Target: Putative ABC transporter (ATP-binding protein) from Alphaproteobacteria

Target sequence: MQIGPGAPAAPAPPLVVEHVAKSYELDGGRIVPVIGDLSLTLKEGEIVSIVGPSGCGKTTLLNTLCGLLAPDAGRIRWHGLEVAGQPQNVGYMLQKDLLLPWRTALGNTMLGLEIRGVPAAQAEDRCRAMLDQLGLHGFADHYPSTLSGGMRQRVALARTLVNEPDVLLLDEPFAALDFQSKLLIENDTVELVRKGRRSLLLITHDIEEAVSLADRVIVLTKRPTQIKTVYDIALGADRRDVISVRQAPGFSDYVRSIWADLDVVLQ

Starting minibinder sequence: MIKIRKIKIKGFEVEDSEYIYKKDDHRVISIKDKKTGLRFLLEPKKDGTFVVVILDSNGNIIKEHEGEVEIEFEEE

Backbone model:
């Protein structure tokens, strides 16, 4: 088979991680490797979930990607470009919600739009709509101290999503939600991400969540962390919502395979 | 008539800042570092330390620090 010349080049992927390594230096000069040699590509419109053993290096990976830590080796490109410091148009939600206690839920949600100079009335309308979509109708004017852990997590999610970033880095964003709320909020989040053709990198310990949300599931090793296995999730033609995916033929097989793969890593 | 000229946060030194008192019950200092675009929100605690929240230009909270903060004041 012959490939013709002159095909247009594809746009650079939103995120390319190439041979990234990261270690910490402890007292006495001892070097503890955390990330060994990690490469991955996050394509436009793609959702990728990452699972791995506790303490493997998922948090260090996210901190390196968001620019809090510089890699010791390798490089990170955003839309084809290396960036000094924090990348632009990236939303990240760390495991702690970090809500500002002196701001209401609405006030916390508005942070990014305020910084970007969006007129207050317009910003407020968008943020109230986002809070309503995430099940916080009637709570916009509450302070974090009056919200449950699950409500706080949804405010943090709203704060991240309302900015409409090109790439989302989410660390356990649904972990504090009860089961019923979790499925609904997961579905709403995926819908928002896919409609905007945004890219999502999701850290989760919930294998069913990983399979239901993502186009690929990546299993990590123990430290020094590397990619052990990549599962391409193919659950039929109709991947319209998280709930339908859980009922698709093959869903349980993926979950079982990933569980077994992760169990081997834990031993 | 007190202006904050320089704030040194553990590991950081901030210049060309602006500040805002938010509420009497929550006396928060908001400082923007013009060089980096980072925004620092400081809430004092009764023990003399601060909770410091650092935001990037996208509004992501990138770090929280609790501890000592050095503040230099400039008189007018």
């Amino acid at each position: 088979m012959q490939i013709g010349p002159g095909a247009p080049a594809a746009p650079a992927p939103p995120l390319v991680v190439e041979h990234v390594a990261k270690s910490y230096e402890l007292d006495g000069g001892r070097i503890v490797p955390v990330i060994g040699d990690l490469s991955l590509t996050l394509k436009e419109g793609e959702i990728v979930s990452i699972v791995g053993p506790s303490g493997c290096g998922k948090t260090t990976l996210l901190n390196t990607l968001c620019g809090l830590l510089a890699p010791d080796a390798g490089r990170i490109r955003w839309h084809g470009l290396e960036v000094a410091g924090q990348p632009q148009n990236v939303g990240y939600m760390l495991q702690k919600d970090l809500l500002l206690p002196w701001r209401t839920a609405l006030g916390n949600t508005m942070l990014g739009l305020e910084i970007r100079g969006v007129p207050a009335a317009q910003a407020e309308d968008r943020c109230r709509a986002m809070l309503d979509q995430l099940g916080l109708h009637g709570f916009a004017d509450h302070y974090p101290s009056t919200l449950s852990g699950g409500m706080r997590q949804r405010v943090a999610l709203a704060r991240t999503l309302v900015n409409e970033p090109d790439v989302l880095l989410l660390d356990e964003p649904f972990a504090a939600l009860d089961f019923q709320s979790k499925l609904l909020i997961e579905n709403d989040t995926v819908e928002l991400v896919r409609k905007g053709r945004r890219s999502l990198l999701l850290i989760t310990h919930d294998i069913e969540e990983a399979v239901s949300l993502a186009d690929r599931v990546i299993v990590l090793t123990k430290r020094p962390t590397q990619i052990k296995t990549v599962y391409d999730i193919a659950l039929g033609a109709d991947r319209r919502d998280v709930i339908s995916v859980r009922q698709a033929p093959g869903f349980s097989d993926y979950v079982r395979s990933i569980w077994a793969d992760l169990d081997v890593v834990l031993q | 008539m007190i202006k904050i000229r320089k704030i040194k946060i553990k590991g950081f030194e901030v210049e060309d800042s602006e500040y805002i008192y938010k509420k009497d019950d929550h006396r928060v200092i908001s400082i923007k570092d013009k060089k980096t675009g980072l925004r620092f929100l400081l809430e004092p605690k009764k023990d003399g330390t601060f909770v410091v929240v650092i935001l990037d230009s996208n509004g992501n909270i990138i770090k929280e620090h609790e501890g000592e903060v050095e503040i230099e004041f400039e008189e007018e």

All structures were computer models, and their effects on binding were predicted rather than measured.

## Design 1: I61V

I61V left predicted binding essentially unchanged, and the starting design remained the reference. Ile61, in a binder loop, lay against the target's Leu98 and Arg159. Valine, shorter by one carbon, reached both as well, which suggested that either branched hydrophobic residue could serve in this setting.

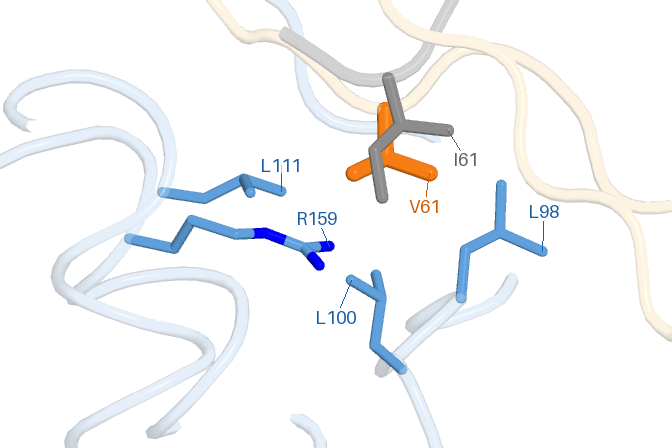
I61V near target Leu98, Leu100, Leu111 and Arg159, with the old side chain gray, the new one orange and target residues blue. In every panel, a dashed line is a polar contact in that particular model; the discussion ignores those that don't recur across predictions.

## Design 2: K22E + L41V + N60I

With K22E + L41V + N60I, predicted affinity fell, and the mutations were dropped. In the reference, the binder's Lys22 sat near the like-charged target Arg103, and its strand residue Leu41 touched target Leu100 and Trp102. Binder Asn60, in a loop, hydrogen-bonded to the backbone of target Val90 and Tyr92 while resting against Gly91 and Tyr92.

The variant could not be placed reliably on the target. Glutamate might have relieved the charge repulsion, but valine has less reach than leucine, and an isoleucine side chain cannot form hydrogen bonds. The effects could not be separated.

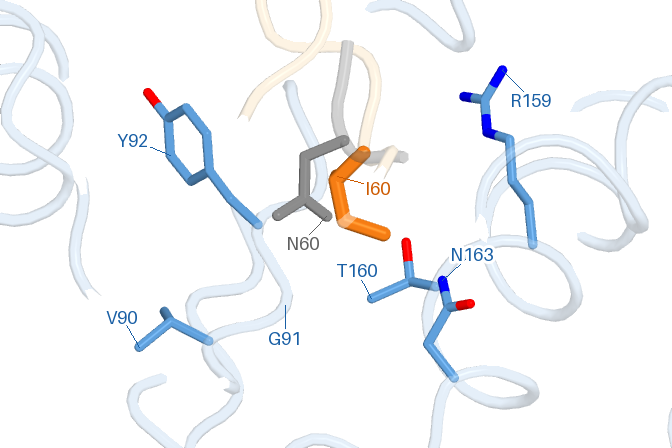
N60I with target Val90, Gly91, Tyr92, Arg159, Thr160 and Asn163.

## Design 3: K23L + H26M + N60S

K23L + H26M + N60S ranked worse than the reference and was not kept. All three lay in binder loops. Lys23 had made no consistent contact, whereas His26 had leaned on target Trp102. Serine at binder position 60 was polar but may have been too short to reproduce asparagine's bonds to the target strand. The modelled binding mode was too uncertain to check this.

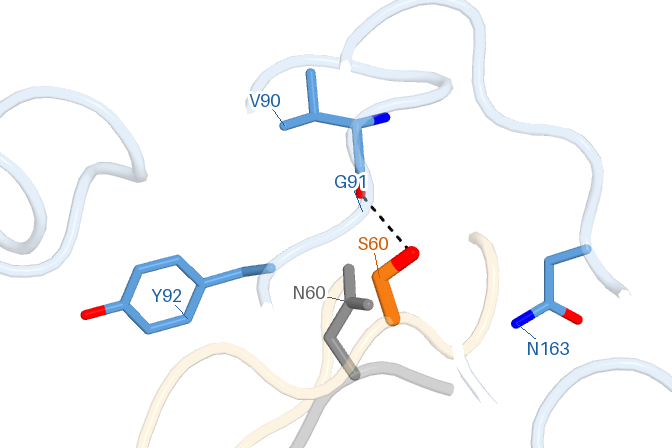
N60S beside target Val90, Gly91, Tyr92 and Asn163.

## Design 4: L41E + I61R + I62L

Predicted binding was reduced by L41E + I61R + I62L, so the reference stood. The binder's Leu41 and Ile61 had both met largely nonpolar surfaces, and its strand residue Ile62 had touched target Leu68 and Tyr92. No dependable pose emerged for the variant. Placing charges on hydrophobic patches was a plausible cost, particularly with the new arginine at a site next to target Arg159, though no mutation was tested alone.

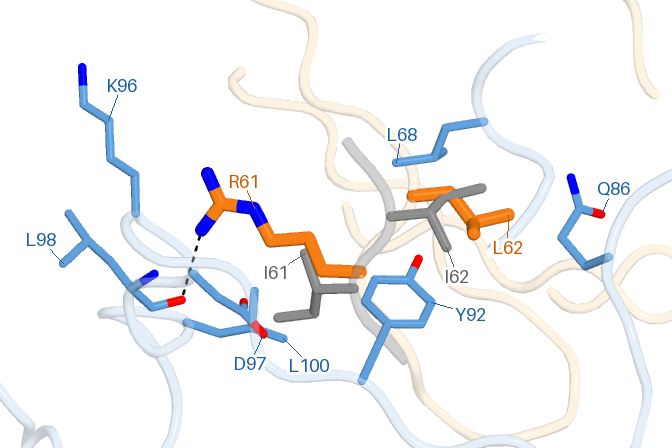
I61R and I62L with target Leu68, Gln86, Tyr92, Lys96, Asp97, Leu98 and Leu100.

## Design 5: H26M

H26M on its own lowered predicted affinity and was discarded. The ring of binder His26 had rested on target Trp102, and with flexible methionine in its place the model found no convincing pose. Methionine may have been a poor substitute for that ring contact. The mutation could therefore also have contributed to the result of design 3.

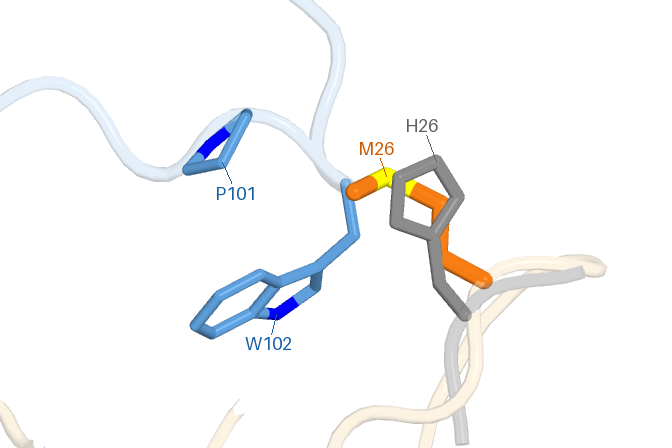
H26M near target Pro101 and Trp102, with the variant laid onto the earlier design's pose.

## Design 6: F12Y + H26K + K46D

F12Y + H26K + K46D ranked about level with the reference, which was retained. Binder positions 12, in a strand, and 46, in a loop, had no stable target contact before or after. Lys26 gave up the contact that histidine had made with target Trp102, while neighbouring binder Asp25 gained a salt bridge to target Arg103. That pairing may have offset the loss. His26 was thus replaceable in at least one context.

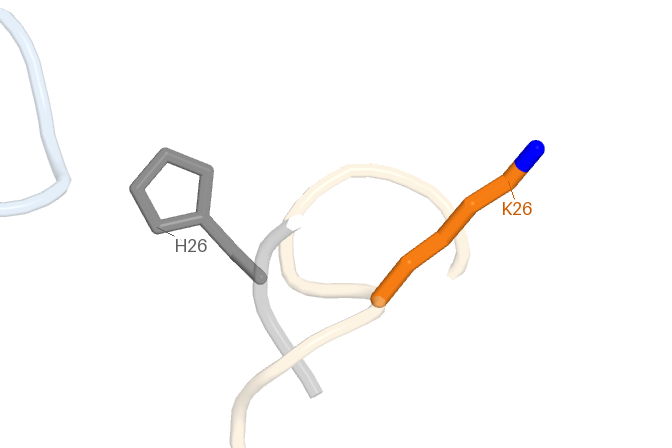
H26K, with the old binder laid onto the new pose and no target residue close enough to be drawn.

## Design 7: R39Y + S57T + G59L

Predicted affinity rose with R39Y + S57T + G59L, and this became the reference. The three original binder residues had only grazed the target. Now Tyr39, on a strand, lay against target Ile115, and Leu59, in a loop, covered Gly112, Ile115 and Arg116 of the same target helix. Binder Thr57 nestled against target Gln86 and hydrogen-bonded to it through both backbone and side chain.

The pose also shifted. Binder Asn58 gained contact with target Val90, while binder Ile62 left target Tyr92 and binder Glu64 drew back from target Leu98. Covering the helix's exposed hydrophobic surface and engaging Gln86 probably outweighed these losses, but the credit belonged to the set.

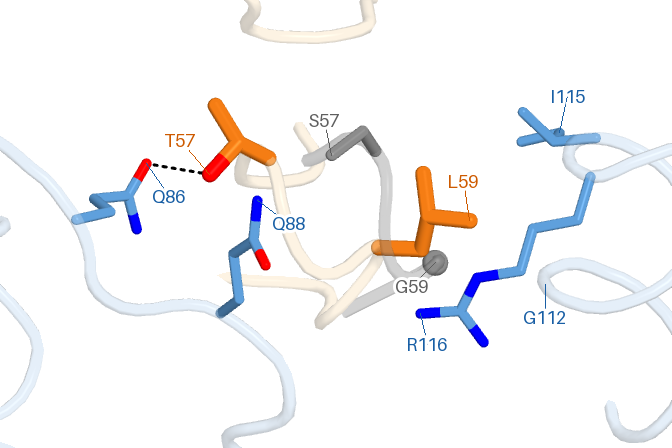
G59L and S57T with target Gln86, Gln88, Gly112, Ile115 and Arg116.

## Design 8: T57N

T57N ranked worse, and threonine was kept. Binder Asn57 preserved the backbone hydrogen bond to target Gln86 but lost the side-chain bond and the close packing. Polarity alone was apparently insufficient, since the original serine had not engaged Gln86 either. Threonine's combination of a hydroxyl and a methyl group seemed to fit this spot.

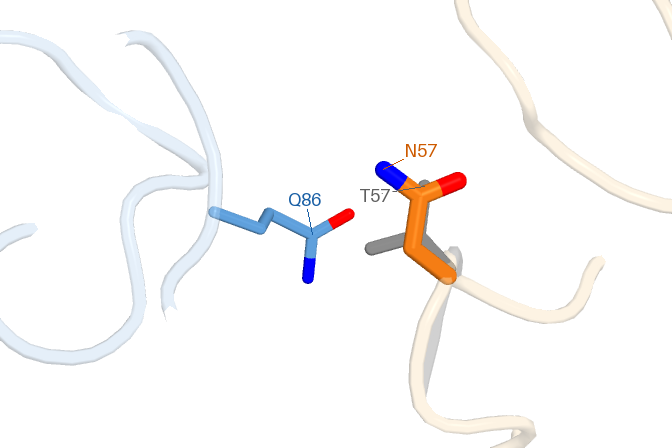
T57N next to target Gln86.

## Design 9: D25S + V53A + E64Q

D25S + V53A + E64Q improved predicted binding and replaced the reference. On a binder strand, Glu64 had been only brushing target Leu98. Gln64 settled against it and hydrogen-bonded to the backbone of target Leu98 and Leu99. Unlike glutamate, glutamine can donate hydrogen bonds and carries no charge, which probably suited this nonpolar loop.

The other mutations reduced contact: binder Ser25 lost aspartate's faint touch on target Trp102, and binder Ala53 scarcely reached target Leu100, where valine had packed. Elsewhere, the backbone of binder Asn58 bonded to target Arg116, and binder Ile61 reached target Leu111. Gln64 was the likeliest contributor, although it was not isolated.

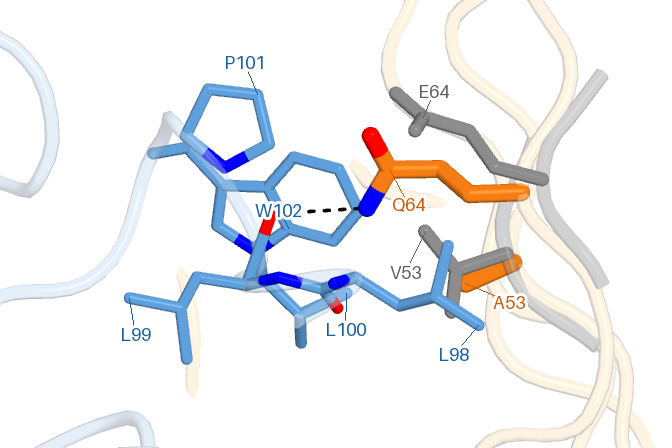
E64Q and V53A with target Leu98, Leu99, Leu100, Pro101 and Trp102.

## Design 10: L41P + N60E + I62F

Predicted affinity dropped sharply with L41P + N60E + I62F, and none was carried forward. In the reference, binder Leu41 touched target Trp102 and Leu111, and binder Ile62 touched target Leu68. The variant had no trustworthy pose. Proline could have disrupted the binder strand, glutamate lacked the hydrogen-bond donor of Asn60, and phenylalanine might have crowded Leu68.

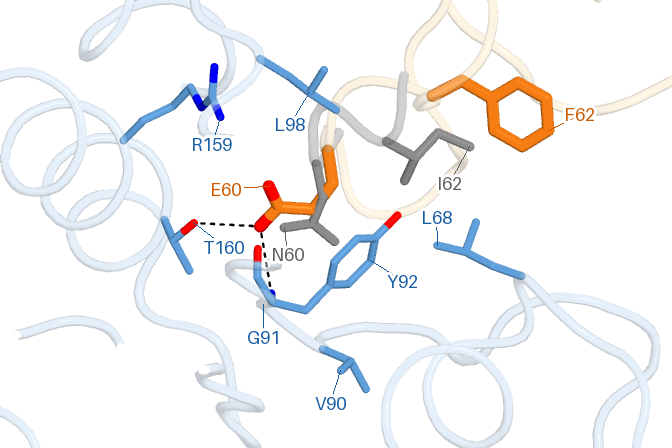
N60E and I62F with target Leu68, Val90, Gly91, Tyr92, Leu98, Arg159 and Thr160.

## Design 11: N60Q

The single mutation N60Q ranked far worse and was rejected. Binder Gln60 still touched target Tyr92, but it bonded to target Thr160 instead of the Val90 and Tyr92 backbone. Binder Asp24 and Val28 also came away from target Trp102. New contacts formed, including a hydrogen bond from binder Asp56 to target Tyr92, but evidently did not compensate. Because the amide group was the same, the extra methylene probably put it out of register with the target strand.

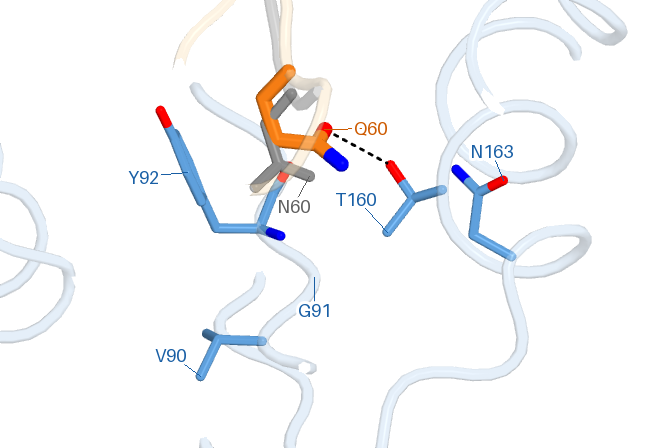
N60Q with target Val90, Gly91, Tyr92, Thr160 and Asn163.

## Design 12: D24Q + N60F + Q64S

D24Q + N60F + Q64S greatly reduced predicted binding, leaving the reference in place. Each mutation replaced a polar anchor. The binder's loop residue Asp24 had hydrogen-bonded to target Trp102 and formed a salt bridge with target Arg103, which neutral glutamine could not reproduce. Phenylalanine lacked the amide of binder Asn60, and serine lacked the reach of binder Gln64. Without a credible pose, the cost could not be apportioned.

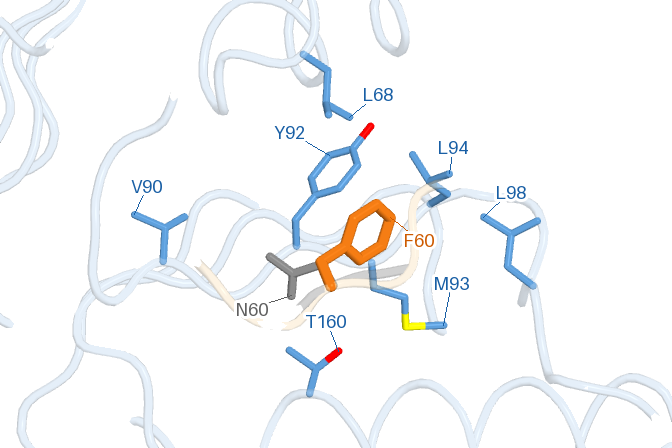
N60F among target Leu68, Val90, Tyr92, Met93, Leu94, Leu98 and Thr160.

## Design 13: E43M

E43M increased predicted affinity and became the reference. This binder strand position packed against target Trp102 both before and after. Methionine likely offered the indole ring a better, nonpolar partner without the cost of shielding a charge from water. Binder Lys22 gained contact with target Ile115, although it also came close to the like-charged Arg103. Binder Asp24 lost its packing on Trp102 but kept its hydrogen bond.

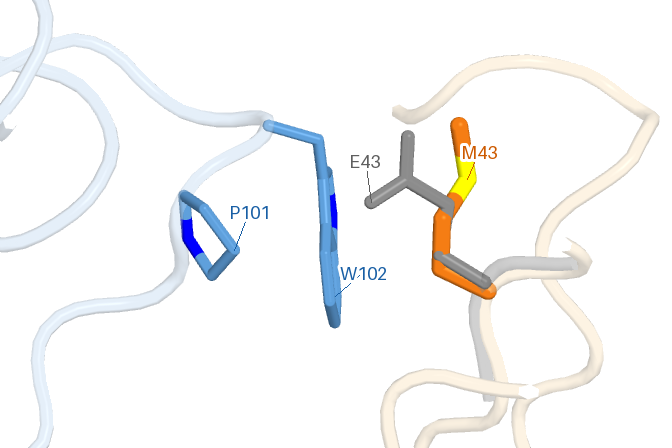
E43M beside target Pro101 and Trp102.

## Design 14: S30I + M43D + I61V

With S30I + M43D + I61V, predicted affinity fell steeply, and the mutations were not adopted. Binder Ile30, on a strand, only skimmed target Ile115, where serine had made no lasting contact. Binder Asp43 still touched target Trp102 but put a negative charge back beside the ring. Binder Val61 kept target Leu98 and Arg159 but missed Leu100 and Leu111, which isoleucine had by now reached. The binder's Ile20 and Val28 also lost contact with target Ile115 and Trp102, respectively.

The restored charge was a plausible cause, given design 13. I61V, neutral in design 1, may also have cost more in this closer fit.

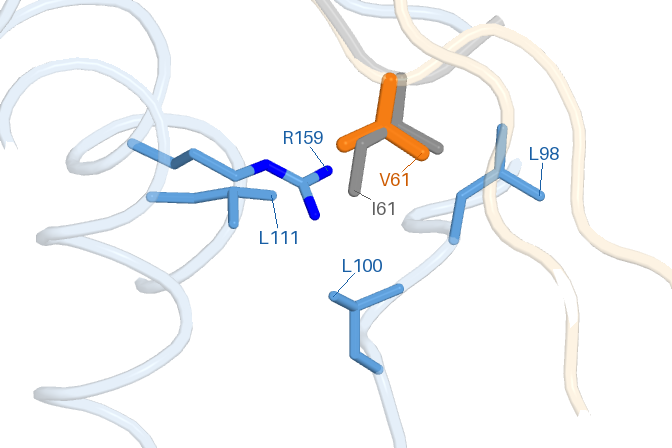
I61V with target Leu98, Leu100, Leu111 and Arg159.

## Final design

Design 13 was the best overall. It carried D25S + R39Y + E43M + V53A + S57T + G59L + E64Q, ranked far better than the start, and had a confidently predicted interface.

Final sequence: MIKIRKIKIKGFEVEDSEYIYKKDSHRVISIKDKKTGLYFLLMPKKDGTFVVAILDTNLNIIKQHEGEVEIEFEEE

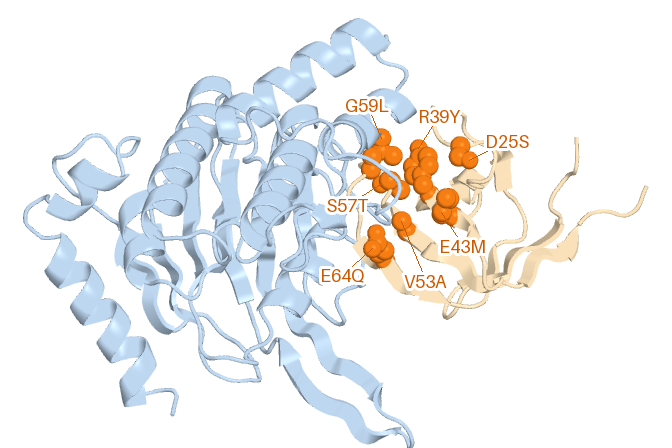
The final complex, with the target pale blue, the binder pale orange and side chains that differ from the start shown as orange spheres.

## What the predictions favored

The predictions favored hydrophobic cover on two target patches. Around Trp102, this came from binder Val28, Leu41, Met43 and Val51, with methionine preferred to glutamate at 43. The helix bearing Leu111 and Ile115 was covered by binder Ile20, Tyr39, Leu55 and Leu59. Binder Ile61 bridged target Leu98, Leu100 and Leu111, and binder Ile62 met target Leu68.

They also favored precisely sized polar side chains. The clearest case was binder Asn60 against the target's Val90 to Tyr92 backbone: every design replacing it ranked worse, even with glutamine alone. Binder Thr57 suited target Gln86. Less directly tested were binder Asn58 at the backbone of target Pro87 and Asn89, binder Gln64 at the target's Leu98 and Leu99 loop, and binder Asp24 opposite target Arg103.

The changes to avoid, by these predictions, were any replacement of Asn60, asparagine at 57 and, on evidence from combined mutations, charges at binder positions 41, 43 and 61 or proline at 41.